# Varying an antibody Fv against a Myroides DUF3887 protein

The target was the DUF3887 domain-containing protein from Myroides: MKKNIYLLILILLGSIQGFSQDMTKMSDEEIIKKSKEIAFNYINTDSFFNNSRVDNDMIVKTKVFLIKKEDEILKGNSNYKEGDKLIYIAYYRIDITQIPQAVIYIRLKDSKLVSKMRGTDGMGLDL

The starting Fv, numbered sequentially along each chain: VH: EVQLVQSGAEVKKPGASVKVSCKASGYSFRFYAHHWVRQAPGQGLEWIGGILPLLDETKYRRKFQGRVTMTADTSTSTVYMELSSLRSEDTAVYYCTRQQVIRGSYSFDYWGQGTLVTVSS VL: DVQVTQSPSSLSASVGDRVTITCRSSQSLQYRKENIMLSWYLHKPGKAPQLLIYGASNRASGVPDRFSGSGSGTDFTLTISSLQPEDFATYYCLQLLYFPSTFGQGTKVEIK

Predicted starting complex, target first:
Amino acid sequence: MKKNIYLLILILLGSIQGFSQDMTKMSDEEIIKKSKEIAFNYINTDSFFNNSRVDNDMIVKTKVFLIKKEDEILKGNSNYKEGDKLIYIAYYRIDITQIPQAVIYIRLKDSKLVSKMRGTDGMGLDL
Amino acid sequence: EVQLVQSGAEVKKPGASVKVSCKASGYSFRFYAHHWVRQAPGQGLEWIGGILPLLDETKYRRKFQGRVTMTADTSTSTVYMELSSLRSEDTAVYYCTRQQVIRGSYSFDYWGQGTLVTVSS
Amino acid sequence: DVQVTQSPSSLSASVGDRVTITCRSSQSLQYRKENIMLSWYLHKPGKAPQLLIYGASNRASGVPDRFSGSGSGTDFTLTISSLQPEDFATYYCLQLLYFPSTFGQGTKVEIK
């Protein structure tokens, strides 16, 4: 009983403080798992995605990549720079696989969201 | 300026393979989906498939599955399409094109100049 | 596969004519009621295809005002208000919502 209360309190404190977690030393499996949890929660709670919520039945694609110099030419409001390591997380409807419903980019060194898109808002980054 | 420059014309025999290149410049190449479209003599435009270099992900129209391979080299900003087991009906002009989204609408906004592939005995 | 059917398959017209081409999809091309995944292209032999209209009705950069697009759901129209000599070409619609992406069969606009 008390152990579960402590766990809940720790989870709430982590969420409130927005802990900056360095994922660069995690395994690929851990990076993907953690990043999907962050993205799922963000998409389903943030007002930007009010009409683009996601669920566990959707197709999820992920990719870890390094920002290159040429990628900075595309920067609009994105807060990333050459040398940053990001993870791309995209949710797709099963029946519409050429347009993601929601996309999140997370920087690995601090687990911060650095870009977000609804599938109709951004560049054609997916098939 | 955005440009897509394709490799030159090819003449092949039935059963051979062909690999066409498409070099991109003027944009952040790996974040854009690129597609291949062909036109055989007297025919309309036919979508072959696409690649997203960021994800190393490809999608091919079913009739080409097993004969087509699309690859990307991000160091040279180049996409490739290889078509194997060539037949006379594969004679066509092959185009590469970039997928863009503007105000939530997808389109093919820039095109390569085309590559004529001729398959004959 | 989503079928996209153009009409007519060909037409003959004179410079100055108003030309209308239709495109009908077997499935709605509307995404979230706001976005339409239908585009129009011009293609001349020996040249690359050229984007004319995106999102059913939006003129691409550098495309003359005489080109306009309309429609929603499954029915779409490309209109050339006053045909010019350079407009004799084949026109294609393209759907980009459903896999596989599909072109219409084309409409050849010929000089009368």

All structures and binding outcomes here were computed, not measured.

## Step 1

The light chain received isoleucine in place of Leu96, which grazed target Gln98 and Ile99, and phenylalanine in place of Leu97, which rested against target Ile96. Predicted binding was essentially unchanged, and the start remained the baseline. Phe97 reached target Thr97, Gln98 and Ile99, but a lost backbone hydrogen bond between heavy-chain Ala33 and target Gly124 may have offset that.

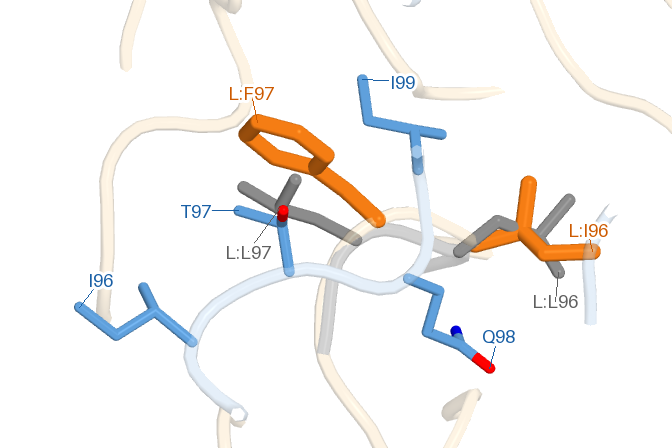
Light-chain Leu96 to isoleucine and Leu97 to phenylalanine, old side chains gray and new orange, with target Ile96 through Ile99 in blue. Throughout, dashed lines are the polar contacts of just the one model drawn; a bond that most other predictions lack is treated as absent in the text.

## Step 2

The heavy chain took threonine in place of Ser28, hydrogen-bonded to target Asp71, and asparagine in place of Asp56, near target Lys63. Histidine went in place of light-chain Tyr31, which covered target Ile96, Ile99 and Thr120. This was a poorer predicted binder. Thr28 lacked the hydrogen bond and His31 kept only target Ile99; either loss could have mattered.

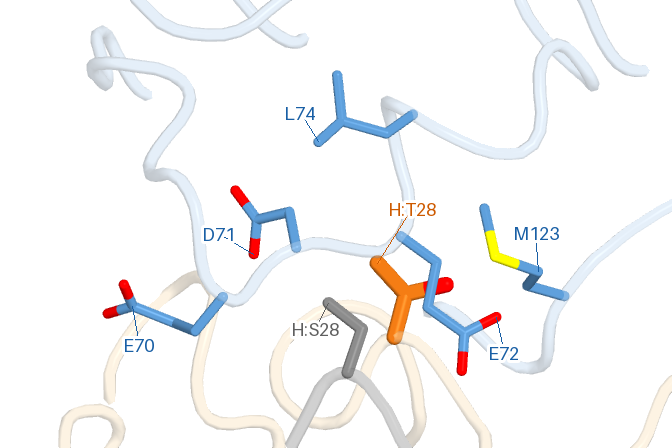
Heavy-chain Ser28 to threonine, with target Asp71 and Glu72.

## Step 3

Phenylalanine went in place of heavy-chain Leu52, which touched target Leu125 and Asp126. The light chain took asparagine in place of Arg32, hydrogen-bonded to target Asn51 and Gln101, and tyrosine in place of Phe99, against target Gln98. The calculation favored this set, making it the baseline. Phe52 met target Met123 and Tyr99 stayed on target Gln98, yet several hydrogen bonds vanished, so the contacts did not readily explain the gain.

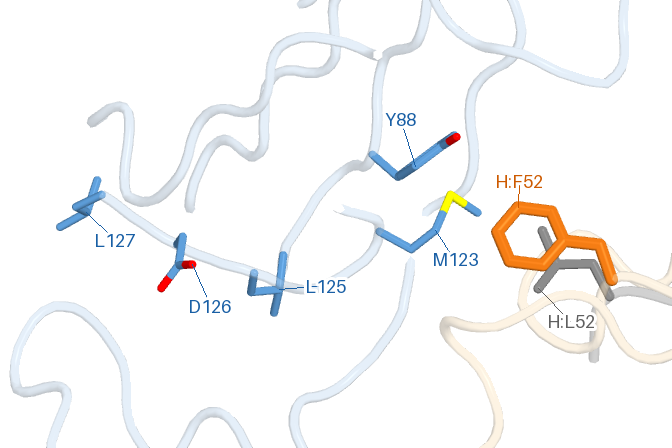
Heavy-chain Leu52 to phenylalanine, with target Met123, Leu125 and Asp126.

## Step 4

Next came arginine in place of heavy-chain Tyr106, which lay on target Ile99, and phenylalanine in place of light-chain Tyr99, on target Gln98. The pair was predicted to bind more weakly. Both contacts survived; perhaps a charge was unwelcome beside the nonpolar isoleucine.

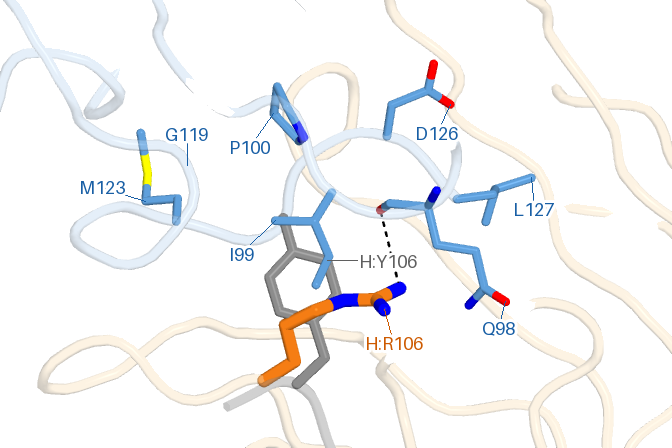
Heavy-chain Tyr106 to arginine, with target Gln98, Ile99 and Met123.

## Step 5

Aspartate went in place of heavy-chain Glu57, salt-bridged to target Lys61, and asparagine in place of light-chain Ser101, which scarcely reached target Gln98. The result was a better predicted binder and became the baseline. The shorter acid kept the bridge, while Asn101 hydrogen-bonded to target Gln98 and light-chain Tyr98 settled against target Ile96. The longer amide plausibly helped, though neither change was tested alone.

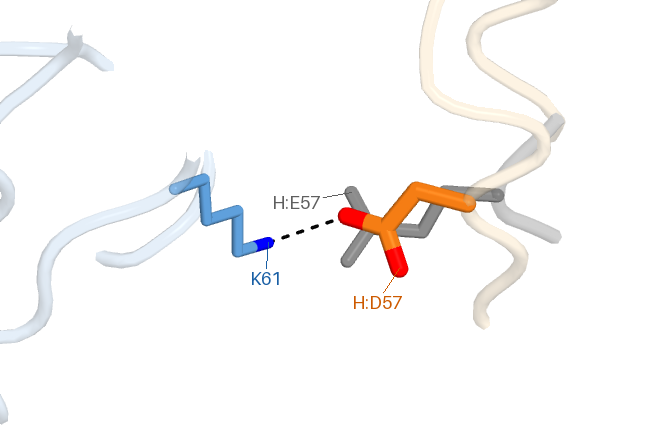
Heavy-chain Glu57 to aspartate, with target Lys61.

## Step 6

Methionine was tried in place of heavy-chain Phe52, by now only brushing target Tyr88. The calculation disfavored it. Met52 reached target Leu127, but heavy-chain Ser28 and Leu55 lost contacts with target Asp71 and Lys61, respectively. The rigid ring may have helped position the surrounding loops.

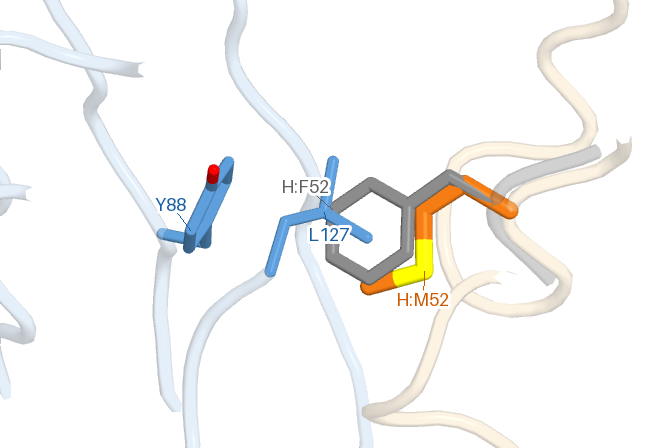
Heavy-chain Phe52 to methionine, with target Tyr88 and Leu127.

## Step 7

The heavy chain took alanine in place of Leu54, nestled against target Lys63, Phe65 and Tyr88, and isoleucine in place of Gln100, which skimmed target Met123. Lysine went in place of light-chain Met37, on target Ile99. This variant was predicted to bind far more weakly. Ala54 surrendered nearly all that packing, and Lys37 brought a charge near target Ile99; both were probably costly.

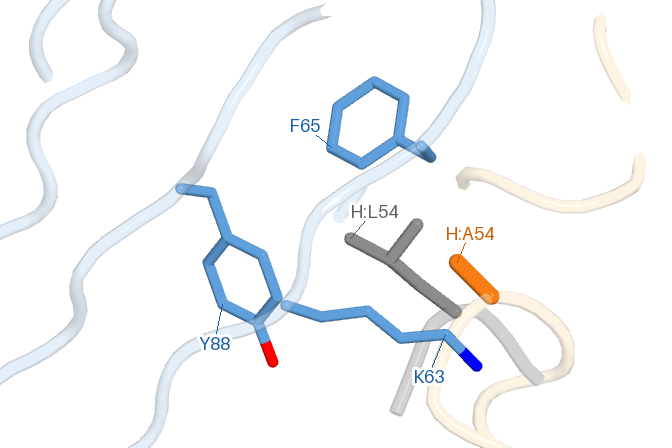
Heavy-chain Leu54 to alanine, with target Lys63, Phe65 and Tyr88.

## Step 8

Proline went in place of heavy-chain Tyr32, which leaned on target Met123, and tryptophan in place of light-chain Leu96, whose backbone hydrogen-bonded to target Gln98. The design was a poorer predicted binder. Trp96 preserved that bond, but Pro32 left target Met123. Lost aromatic packing, a constrained backbone or tryptophan's bulk could each have contributed.

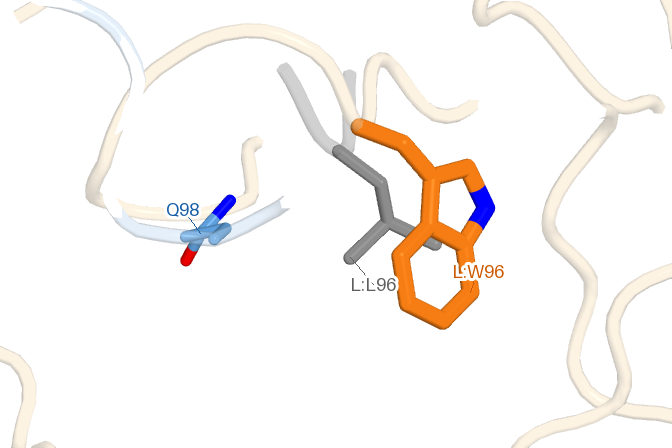
Light-chain Leu96 to tryptophan, with target Gln98.

## Step 9

The heavy chain received histidine in place of Ser28, which contacted target Asp71 and Leu74, and threonine in place of Gly104, hydrogen-bonded backbone to backbone with target Thr120. The calculation disfavored the pair. His28 bonded to the backbone of both its partners, but Thr104 lost glycine's bond, suggesting that a branched residue fitted this loop badly.

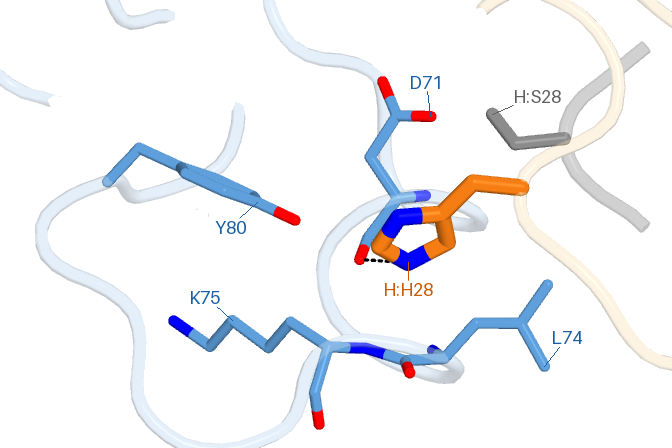
Heavy-chain Ser28 to histidine, with target Asp71 and Leu74.

## Step 10

Leucine was tried in place of heavy-chain Gln99, in glancing contact with target Gln98 and Met123. It was predicted to bind more tightly and became the baseline. Leu99 packed against both, and heavy-chain Tyr106 gained packing with target Gln98, Gly119 and Met123. A nonpolar side chain apparently suited the methionine and helped seat the tyrosine.

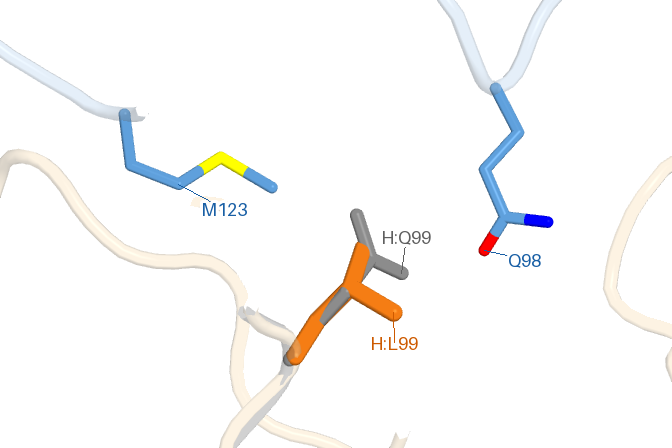
Heavy-chain Gln99 to leucine, with target Gln98 and Met123.

## Step 11

Tyrosine was tried in place of light-chain Leu97, which sat against target Ile96. It was a much poorer predicted binder. The ring contacted target Thr97 and Ile99 instead, while the heavy chain lost contacts at target Gly119, Thr120 and Met123. Bulk alone seemed an incomplete explanation, since phenylalanine was tolerated in step 1; the hydroxyl or the different surrounding residues may have mattered.

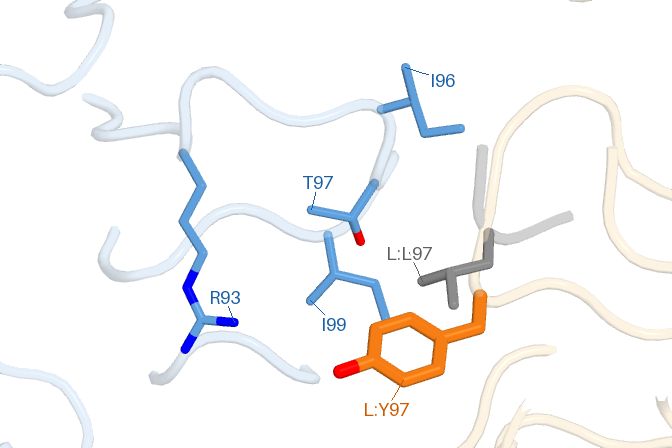
Light-chain Leu97 to tyrosine, with target Ile96, Thr97 and Ile99.

## Step 12

The heavy chain took arginine in place of Tyr32, on target Met123; tyrosine in place of Leu54, on target Lys63, Phe65 and Tyr88; and phenylalanine in place of Tyr106, whose contacts included a hydrogen bond to the target Gly119 backbone. The calculation strongly disfavored them. Arg32 formed a salt bridge with target Asp126 but left the methionine, Tyr54 kept only target Tyr88, and Phe106 lacked the hydrogen bond. Together the losses presumably outweighed the new charge pairing.

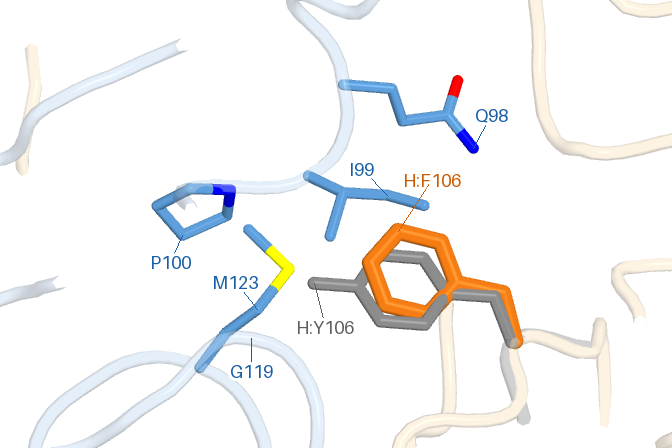
Heavy-chain Tyr106 to phenylalanine, with target Gln98, Ile99, Gly119 and Met123.

## Step 13

Glutamate went in place of heavy-chain Asp57, paired with target Lys61. The light chain took glutamine in place of Tyr98, on target Ile96, and aspartate in place of Asn101, hydrogen-bonded to target Gln98. This combination was predicted to bind more weakly. The bridge and hydrogen bond persisted, so the cost may have come from reduced packing at target Ile96, or from heavy-chain Tyr106 releasing target Gly119 and Met123.

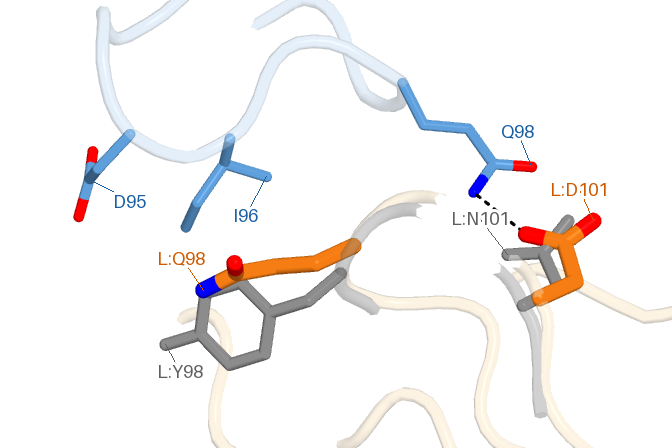
Light-chain Tyr98 to glutamine and Asn101 to aspartate, with target Asp95, Ile96 and Gln98.

## Step 14

Tyrosine went in place of heavy-chain Arg30, which salt-bridged target Asp71 and hydrogen-bonded the target Leu66 backbone. With it came threonine in place of heavy-chain Gly104, bonded to target Thr120, and phenylalanine in place of light-chain Tyr98, on target Ile96. This was a far poorer predicted binder. Phe98 held its contact, but Tyr30 merely lay against target Phe65 and Thr104 again lost the backbone bond. The missing polar links were the likely cause.

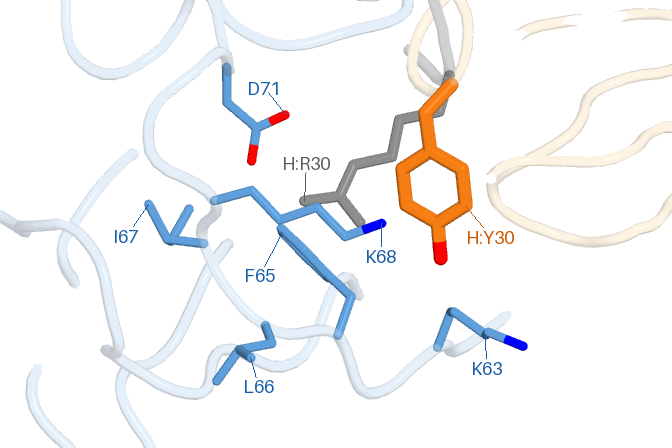
Heavy-chain Arg30 to tyrosine, with target Phe65, Leu66, Lys68 and Asp71.

## What this target wants from a binder

The best design combined steps 3, 5 and 10 and was a far better predicted binder than the start, with a confidently modelled interface: VH: EVQLVQSGAEVKKPGASVKVSCKASGYSFRFYAHHWVRQAPGQGLEWIGGIFPLLDDTKYRRKFQGRVTMTADTSTSTVYMELSSLRSEDTAVYYCTRLQVIRGSYSFDYWGQGTLVTVSS VL: DVQVTQSPSSLSASVGDRVTITCRSSQSLQYNKENIMLSWYLHKPGKAPQLLIYGASNRASGVPDRFSGSGSGTDFTLTISSLQPEDFATYYCLQLLYYPNTFGQGTKVEIK

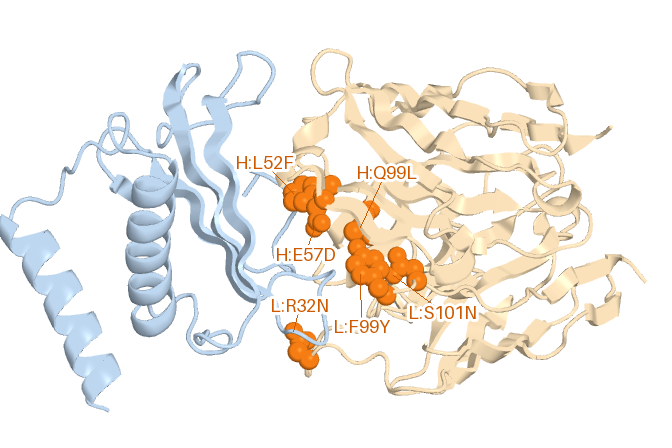
The whole final complex, target pale blue and binder pale orange, with side chains that differ from the start as orange spheres.

The predictions favored nonpolar and aromatic packing in three places: heavy-chain Phe31, Leu54 and Leu55 across target Lys63, Phe65 and Tyr88; heavy-chain Tyr32, Leu99, Val101 and Tyr106 around target Met123; and light-chain Tyr31, Met37, Leu97 and Tyr98 over target Ile96 and Ile99.

They also favored designs with polar anchors: heavy-chain Arg30 and Asp57 opposite target Asp71 and Lys61, heavy-chain Gly104 and Tyr106 bonding to the target backbone at Thr120 and Gly119, and light-chain Tyr99 and Asn101 bonding to target Gln98.

Single changes argued against methionine at heavy-chain 52, glutamine at heavy-chain 99 and especially tyrosine at light-chain 97. Less certainly, because the changes came in groups, the predictions disfavored positive charges beside target Ile99, threonine at heavy-chain 104, and replacing heavy-chain Arg30, Tyr32 or Leu54.